Questions and answers on a nanobody against a minor tail protein

What is the target? It is a minor tail protein known from a marine sediment metagenome, and the sequence used here may be just one domain of it. Minor tail proteins are typically components of the tails of bacteriophages, the viruses that infect bacteria. The binder is a nanobody of 124 residues, and both chains are numbered sequentially from their first residue.

Target sequence: MAKGDLTVFEEFALDIGSKLHQLDTDTHKLALIQTAAETGAVVATNASPTWGDFSAAEVASGNGYATGGETVASTALTEAAGVAKFDGADVTWSQNASGFTNARSAILYSSTATSSNAICYVDLGSSNVSLQDGDITVAWNASGILTITVS

Starting binder sequence: QVQLVESGGGLVQAGGSLTLSCVASGRTDIINAMGWFRQAPGKEREFVAAILLHSGSPNYADSVKGRFTISRDDAKNTVYLQMNSLKPEETAVYYCAADRSIITHRGSEEYDYWGQGTQVTVSS

A model of the two together, with the target as the first chain:
């Protein structure tokens, strides 16, 4: 697992078939937590990933970071040639001299889903990431946040 | 498995302009940012500019803001650096770099792929 890797929770495949996500209309949030990727609940095999599984480890609020994370703006679900693409705007937290110092993972979740079901996690690397040191941007791939491919 | 090839370097008089190009090939689907670093003899490699490939958002070192412009052509997998009002102290080897990480910071250690470099010489 490397810095910047995005891992979709395995349960997401069941969740979309069970109407737990409406990727085109849900409000999606990206939140920052102190827990490293591939530790604790931050693993692809988490059986029931919801924001509540991670929120106790959320980075400190205030000073440039809002509790629950940032809304991912302009999320959309589109299809071409059997590939559905879930996309949205990049997310930036602006440098703050009193901001959090200890982010290790980001969690993308559907805040309007009944249980705030989580979609994926992003590895922020092997060292603590500090808002005091500069802007932090999650810049999705040009092919979107994730894709669903008919095969 | 990304290859980067720079071009456009050369000799220019102070106050002049130059455009650098960087063509990416191979697994270009896995890169999320492209940018430029430069290294003068005896100095550390320093950040110049980068562009996010999803949004097109540029970022510049303070020393070049207002004079340099980074842009891209997605159809050609090419990033350009337009350098205006060049100063003799900007003489350096300019390197194209690409980053597979979706988390961006400015350090050279954040970039996974590097080009061979192109020499820019600004004469007084």
């Amino acid at each position: 697992m490397a810095k910047g890797d995005l891992t979709v929770f395995e349960e997401f495949a069941l969740d979309i078939g069970s109407k737990l996500h409406q990727l085109d209309t849900d409000t999606h949030k990206l939140a920052l937590i102190q827990t490293a990727a591939e530790t604790g609940a931050v693993v692809a095999t988490n059986a029931s990933p919801t924001w509540g599984d991670f929120s106790a480890a959320e980075v400190a609020s205030g000073n440039g970071y809002a509790t629950g994370g940032e809304t991912v703006a302009s999320t959309a679900l589109t299809e071409a040639a059997g590939v559905a693409k879930f996309d949205g705007a990049d997310v930036t937290w602006s440098q703050n001299a009193s901001g959090f110092t200890n982010a290790r993972s980001a969690i993308l979740y559907s805040s309007t889903a009944t249980s705030s079901n989580a979609i994926c996690y992003v590895d922020l690397g092997s060292s603590n990431v500090s808002l005091q040191d500069g802007d932090i941007t999650v810049a999705w791939n040009a092919s979107g946040i994730l894709t669903i491919t008919v095969s | 498995q990304v290859q980067l090839v720079e071009s456009g370097g050369g000799l220019v008089q102070a106050g002049g302009s130059l455009t650098l190009s960087c063509v990416a090939s191979g697994r270009t689907d896995i890169i999320n940012a492209m940018g430029w670093f430069r290294q003068a003899p005896g100095k550390e490699r320093e950040f110049v500019a980068a562009i996010l490939l999803h949004s097109g958002s540029p970022n510049y070192a303070d020393s070049v803001k207002g004079r340099f412009t980074i842009s891209r052509d997605d159809a050609k997998n090419t990033v350009y650096l337009q350098m205006n009002s060049l100063k003799p102290e900007e003489t350096a080897v300019y390197y194209c770099a690409a980053d597979r990480s979706i988390i961006t910071h400015r350090g050279s250690e954040e970039y996974d792929y590097w080009g061979q470099g192109t020499q820019v010489t600004v004469s007084s």

Where does the binder sit? It covers a surface built from several stretches of the target. One part is apolar, with Leu6, Val122, Val138, Ala139 and Trp140. Beside it lie the acidic residues Asp87 and Asp90, and elsewhere in the site are the basic Lys3 and the polar Asn141. The nanobody reaches these with its three variable loops, CDR1, CDR2 and CDR3.

How is each answer reached? Nothing here is measured: the structures are computed, and so is every effect on binding. Each design is compared with the parent sequence, meaning the best one so far, and a mutation is carried forward only if the design is predicted to improve on it.

Give a verdict on L52W: tighter, looser, or same binding? Looser, by a wide margin, according to the prediction. Leu52 is in CDR2, where its apolar side chain packs against the target's Ala139. With Trp there, the model finds no dependable placement for the binder. Trp is much larger than Leu, so crowding is a possible reason. The parent sequence keeps Leu52.

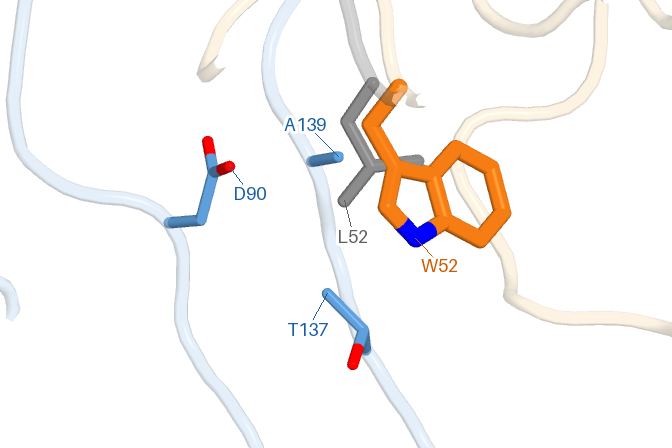
Close-up of L52W with the target's Asp90, Thr137 and Ala139, showing the old side chain in gray, the new one in orange and the target's residues in blue. Each close-up shows one of several predicted models, with close polar atoms joined by dashes; the description keeps to bonds found in a majority of the models.

Quick question: does L52N/I103F make the binder bind the target better? No, it is predicted to bind much worse. In the parent sequence, Leu52 packs on Ala139, while Ile103 in CDR3 packs on the target's Lys3, Leu124 and Val138. Neither replacement settles into a trustworthy position. Asn is polar and suits an apolar neighbor like Ala139 poorly, which may contribute, but the two mutations come together and their effects can't be separated.

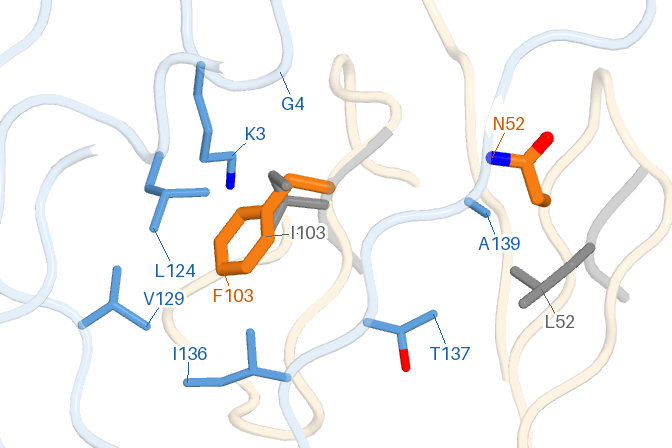
Close-up of L52N/I103F with the target's Lys3, Leu124 and Ala139 among the residues drawn.

Had H54Y been chosen, would the binder have held onto the target more firmly? No, far less firmly, the model predicts. His54, in CDR2, hydrogen-bonds to the target's Asp87 and Asp90 and to the backbone of Gly88, and it also packs on Trp140, Asn141 and Ala142. Once Tyr replaces it, the predicted arrangement is no longer reliable. Tyr is also aromatic and can also hydrogen-bond, so its larger size is the likelier problem.

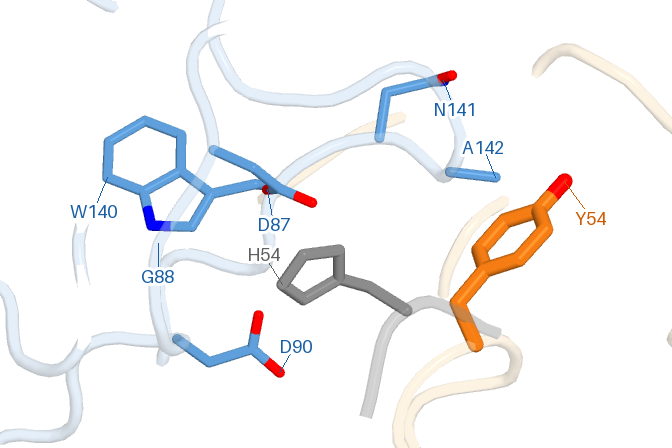
Close-up of H54Y with the target's Asp87, Gly88, Asp90, Trp140, Asn141 and Ala142.

Would T104I leave the binder binding the target any differently from the parent sequence? Yes, more weakly, by prediction. Thr104 is in CDR3, and its listed contact is a hydrogen bond between its backbone and that of the target's Thr137. Ile104 keeps that bond. The mutation swaps a polar side chain for an apolar one, but the contacts don't show why this costs binding.

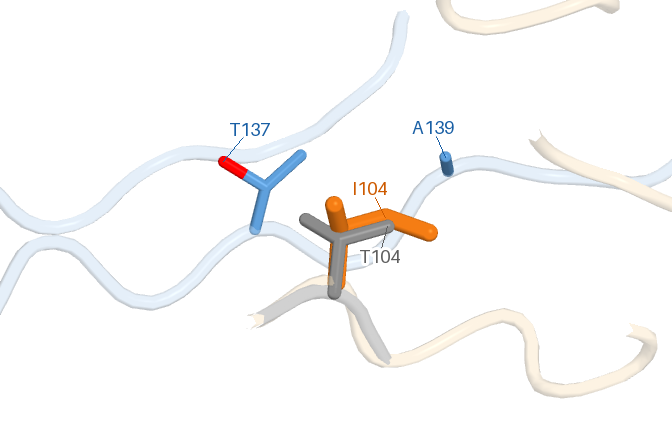
Close-up of T104I with the target's Thr137 and Ala139.

Does L52W/I102L reduce the binder's affinity for the target? Yes, the prediction is that it reduces it. Here Trp52 does find a place, packing on the target's Thr137 and Ala139. Ile102, in CDR3, normally packs on Gly4, Leu6, Val122, Val138, Ala139 and Trp140, and its backbone bonds to that of Ala139. Leu102 keeps most of this, losing Val138 and adding a backbone bond to Gly4, while Ile103 no longer packs on Lys3. These modest shifts don't clearly explain the drop, and the pairing leaves the share of each mutation unknown.

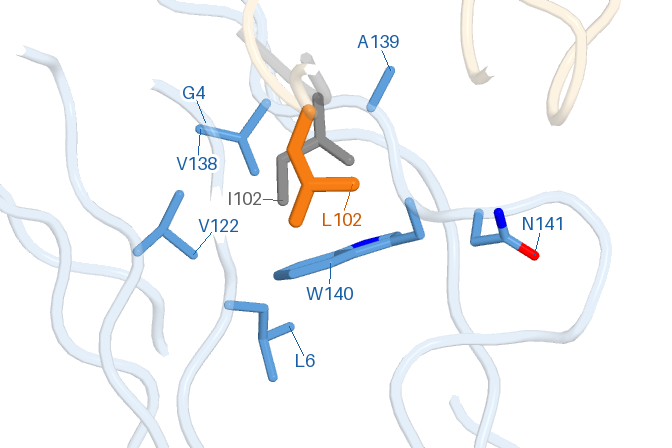
Close-up of I102L, from the L52W/I102L design, with the target's Gly4, Leu6, Val122, Val138, Ala139, Trp140 and Asn141.

Give a verdict on H54R: tighter, looser, or same binding? Much looser, the model expects. His54 still belongs to the parent sequence, with its hydrogen bonds to Asp87, Asp90 and the backbone of Gly88. A positively charged Arg might be expected to suit two acidic residues, yet the model can't place it with any certainty. Arg is longer and bulkier than His, so a lack of room may outweigh the favorable charge.

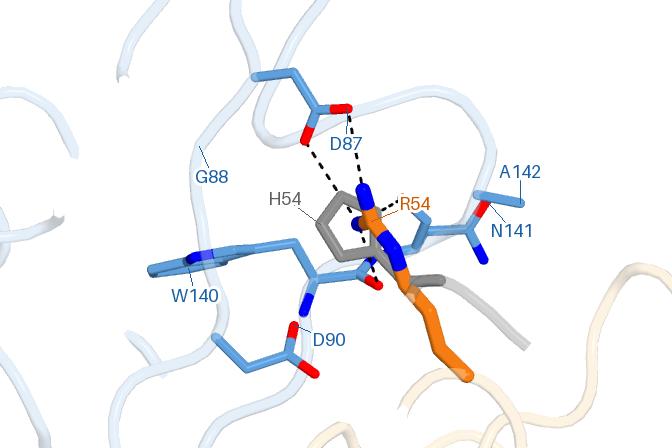
Close-up of H54R with the target's Asp87, Gly88, Asp90, Trp140, Asn141 and Ala142.

Quick question: does H54F make the binder bind the target better? No, it is predicted to bind far worse. Phe keeps an aromatic ring but can't replace the hydrogen bonds His54 makes to Asp87, Asp90 and the backbone of Gly88, and no convincing pose emerges. That loss may matter, but it can't be the whole story, since Tyr and Arg can hydrogen-bond and fare badly too. All three are larger than His.

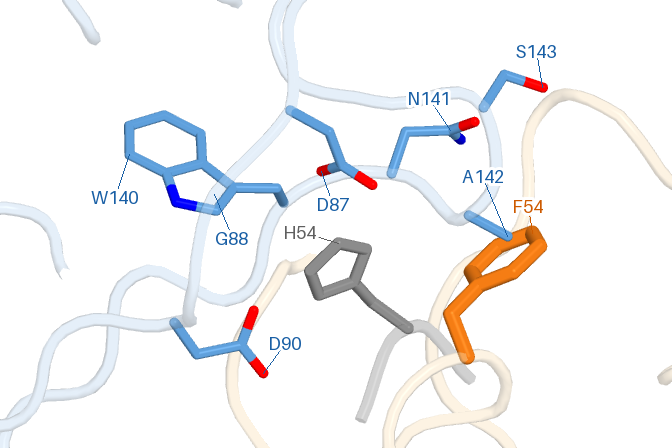
Close-up of H54F, laid onto the earlier design's pose, with the target's Asp87, Gly88, Asp90, Trp140, Asn141, Ala142 and Ser143.

Had I103V been chosen, would the binder have held onto the target more firmly? Yes, more firmly, by prediction. Ile103 packs on the target's Lys3, Leu124 and Val138. Val103 keeps Lys3 and Leu124, and exchanges Val138 for Gly4. Val is slightly smaller but still apolar, so it may simply fit this spot better, though the contacts are nearly an even trade. I103V is carried forward, and the parent sequence now has Val103.

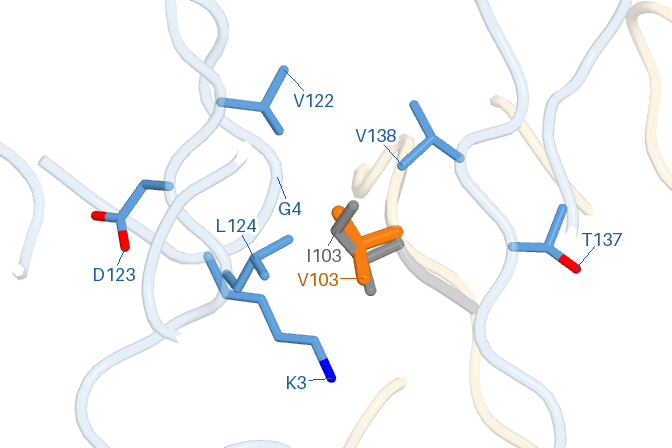
Close-up of I103V with the target's Lys3, Gly4, Val122, Asp123, Leu124, Thr137 and Val138.

Would I102N leave the binder binding the target any differently from the parent sequence? Yes, much more weakly, the model predicts. Ile102 lies against the apolar part of the site, touching Leu6, Val122, Val138, Ala139 and Trp140. Asn puts a polar amide there, and the model loses confidence in how the binder sits. Polarity among apolar neighbors is the probable reason.

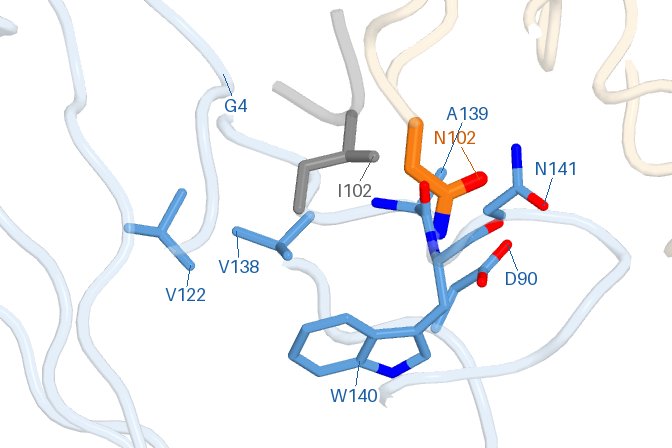
Close-up of I102N, laid onto the earlier design's pose, with the target's Gly4, Asp90, Val122, Val138, Ala139, Trp140 and Asn141.

Does S55R reduce the binder's affinity for the target? Yes, the model has it reduced severely. Ser55, in CDR2, is a small residue that hydrogen-bonds to the target's Asp90. Arg55 carries a charge opposite to that of Asp90, but no reliable placement results. As the charge should help, the much greater size of Arg is the more plausible cause.

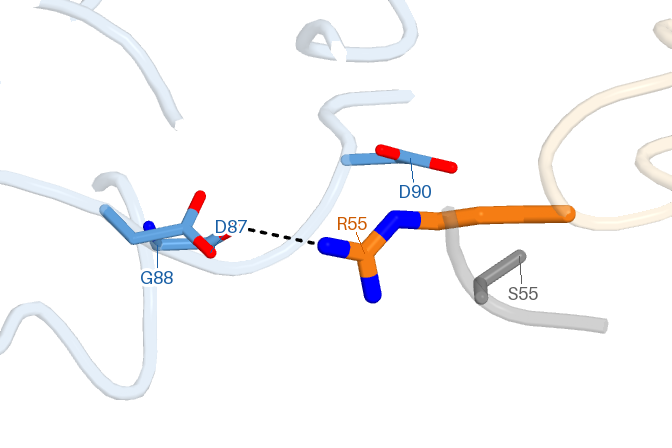
Close-up of S55R with the target's Asp87, Gly88 and Asp90.

Give a verdict on T104E/H105I: tighter, looser, or same binding? Tighter, according to the prediction. Glu104 keeps the backbone bond to Thr137. His105, also in CDR3, hydrogen-bonds to and packs on Lys3 in the parent sequence, whereas Ile105 packs on the target's Val129. Nearby, Ser101 gains packing on Lys3, and Arg106 gains packing on Gly134 and a backbone bond to Asp135, while Glu110 gives up its salt bridge with Lys3. An apolar Ile against an apolar Val is a sensible match, but the design doesn't show which mutation helps. Both are carried forward alongside Val103.

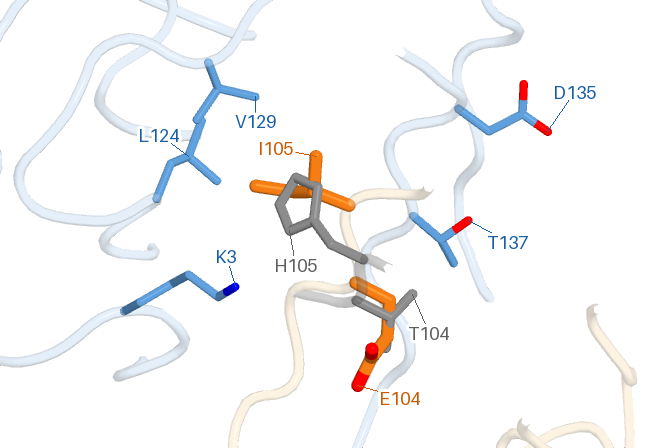
Close-up of T104E/H105I with the target's Lys3, Leu124, Val129, Asp135 and Thr137.

Quick question: does N32T/R106H make the binder bind the target better? No, it is predicted to bind much worse. Asn32, in CDR1, hydrogen-bonds to and packs on the target's Asn141, and Thr32 is left with only slight contact there. His106 does reasonably well: it packs on Asp133 and Gly134, bonds to the backbone of Gly134 and keeps the backbone bond to Asp135. Ser101 loses Lys3, however, and Ile102 loses its packing on Ala139. Thr lacks the amide of Asn, which may explain the loss at Asn141, but the overall result belongs to the pair.

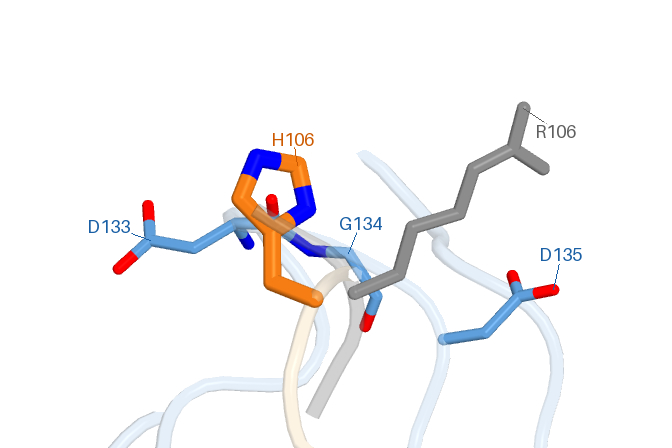
Close-up of R106H, from the N32T/R106H design, with the target's Asp133, Gly134 and Asp135.

Had D29F/E104S been chosen, would the binder have held onto the target more firmly? No, far less firmly, by prediction. Asp29, in CDR1, bonds to Asn141 through its backbone, and Glu104 bonds to Thr137 in the same way. Neither contact relies on the side chain being replaced, yet the predicted pose is no longer dependable. The contacts don't say why, or which mutation is responsible.

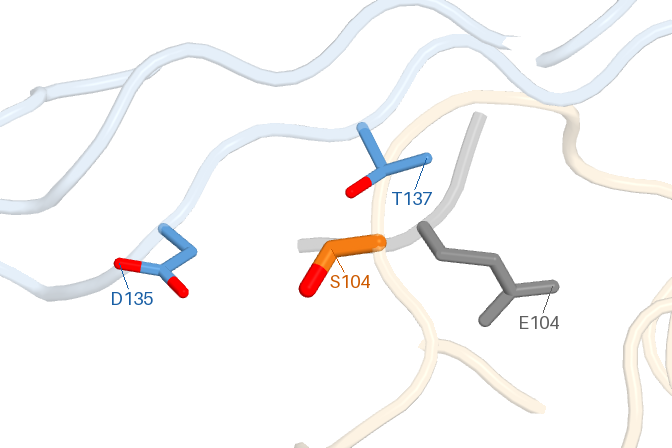
Close-up of E104S, from the D29F/E104S design, with the target's Asp135 and Thr137.

Would R100K/S108W leave the binder binding the target any differently from the parent sequence? Yes, far more weakly, the model predicts. Arg100, in CDR3, forms a salt bridge with the target's Asp5, and Ser108 only grazes Lys3. Neither Lys100 nor Trp108 holds a lasting contact, and Arg106 loses its backbone bond to Asp135 and its packing there. Lys has the same charge as Arg, so charge alone can't account for the result, and the two mutations remain entangled.

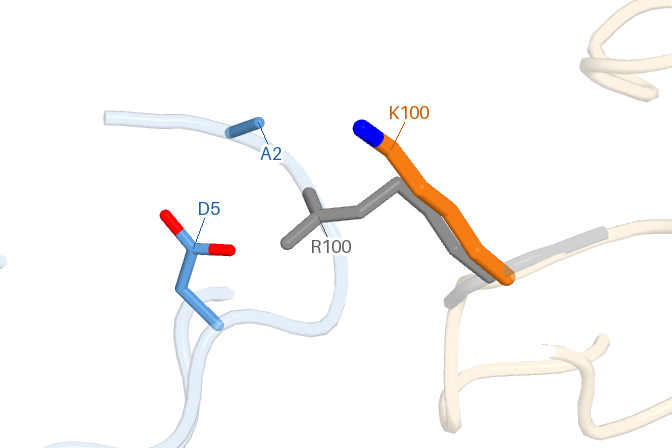
Close-up of R100K, from the R100K/S108W design, with the target's Ala2 and Asp5.

Does I102V reduce the binder's affinity for the target? Yes, by a large amount, in the model's estimate. Val102 still packs on Gly4 and Val122 and keeps the backbone bond to Ala139, even adding one to Gly4. It loses its packing on Leu6, Val138, Ala139 and Trp140, and Ser101 and Arg106 lose packing as well. The salt bridge from Glu110 to Lys3 returns, without rescuing the design. Val is apolar but smaller than Ile, so it probably fills this part of the site less well.

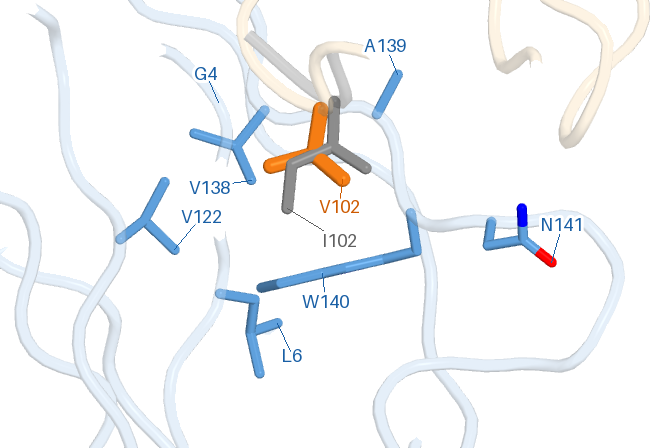
Close-up of I102V with the target's Gly4, Leu6, Val122, Val138, Ala139, Trp140 and Asn141.

Give a verdict on L52N/I102Q: tighter, looser, or same binding? Far looser, by prediction. Leu52 and Ile102 both pack on Ala139, and Ile102 also covers Leu6, Val122, Val138 and Trp140. Asn and Gln bring polar groups to these apolar surroundings, a likely reason that no believable pose is found. The split between the two mutations is unknown.

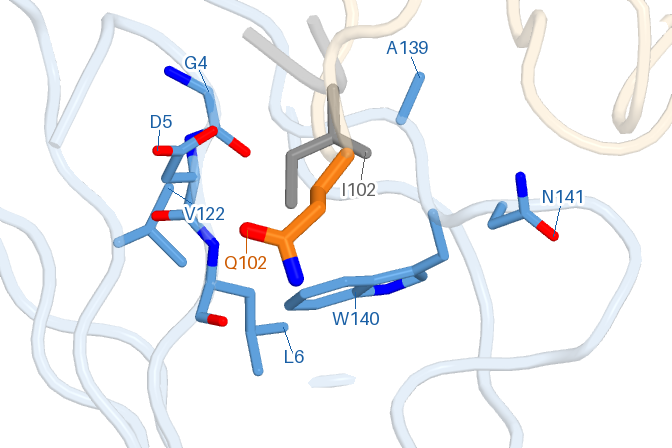
Close-up of I102Q, from the L52N/I102Q design, laid onto the earlier design's pose, with the target's Gly4, Asp5, Leu6, Val122, Ala139, Trp140 and Asn141.

Quick question: does I105V make the binder bind the target better? No, it is predicted to bind worse. Ile105 packs on Val129, while the smaller Val105 makes only faint contact with Val129, Asp135 and Ile136. Asn32 also loses its packing on Asn141. The shorter side chain probably reaches Val129 less well.

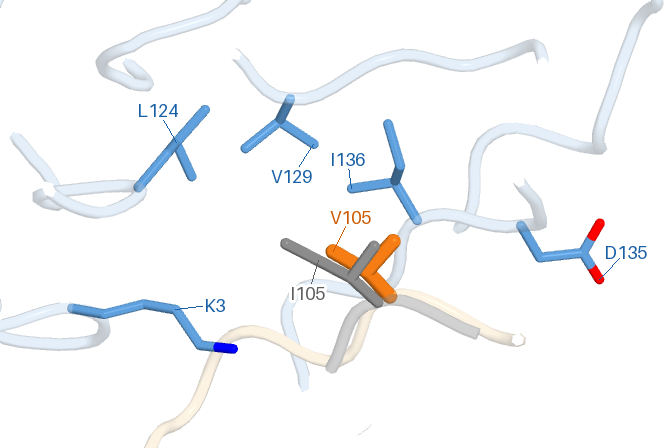
Close-up of I105V with the target's Lys3, Leu124, Val129, Asp135 and Ile136.

Had N32G/E104L been chosen, would the binder have held onto the target more firmly? No, much less firmly, the model predicts. Gly32 has no side chain with which to replace Asn32's hydrogen bond to Asn141, a plausible part of the loss. Glu104 contributes its backbone bond to Thr137, but with Leu there the pose as a whole becomes uncertain. The mutations aren't tested apart.

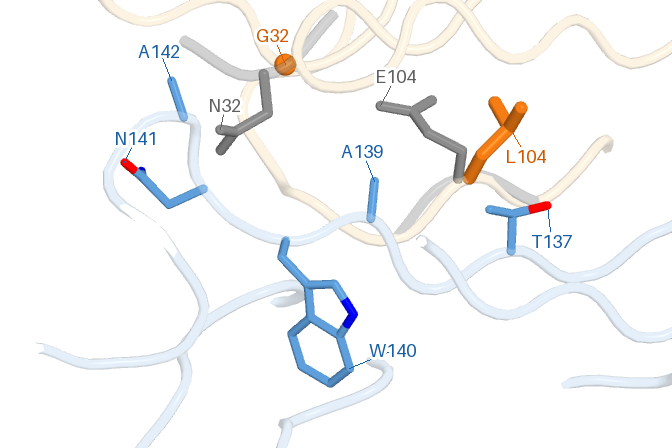
Close-up of N32G/E104L with the target's Thr137, Ala139, Trp140, Asn141 and Ala142.

Which design comes out best overall? It is the one carrying I103V/T104E/H105I, predicted to bind far more strongly than the starting sequence.

Best binder sequence: QVQLVESGGGLVQAGGSLTLSCVASGRTDIINAMGWFRQAPGKEREFVAAILLHSGSPNYADSVKGRFTISRDDAKNTVYLQMNSLKPEETAVYYCAADRSIVEIRGSEEYDYWGQGTQVTVSS

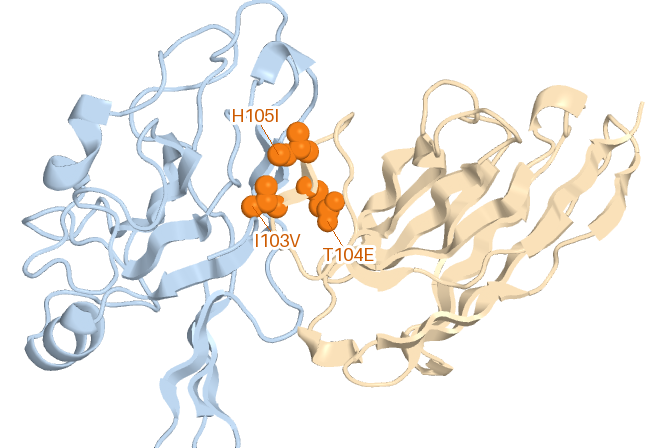
The whole final complex, with the target in pale blue, the binder in pale orange and the side chains that differ from the start as orange spheres.

What does this target want from a binder? The predictions favor an apolar center in CDR3. Position 102 carries much of it and favors Ile: Val and Asn each do far worse alone, and designs with Leu or Gln also lose, though alongside changes at 52. Position 103 favors Val over Ile. Position 105 favors Ile over the shorter Val, and Ile also appears in place of His in an improved pair.

In CDR2, the predictions favor keeping His54 and Ser55 near Asp87 and Asp90, and avoiding larger side chains, even positively charged ones. Leu52 is also best kept: Trp fails alone, and Asn appears only in failing pairs.

Other lessons are less certain. Asn32 seems worth keeping for Asn141, and Arg100 for Asp5, but both are changed only in pairs. Position 104 meets Thr137 through its backbone. Glu is accepted there alongside Ile105, Ile is worse than Thr, and Ser and Leu appear only in failing pairs. The salt bridge between Glu110 and Lys3 looks dispensable, since the best design does without it.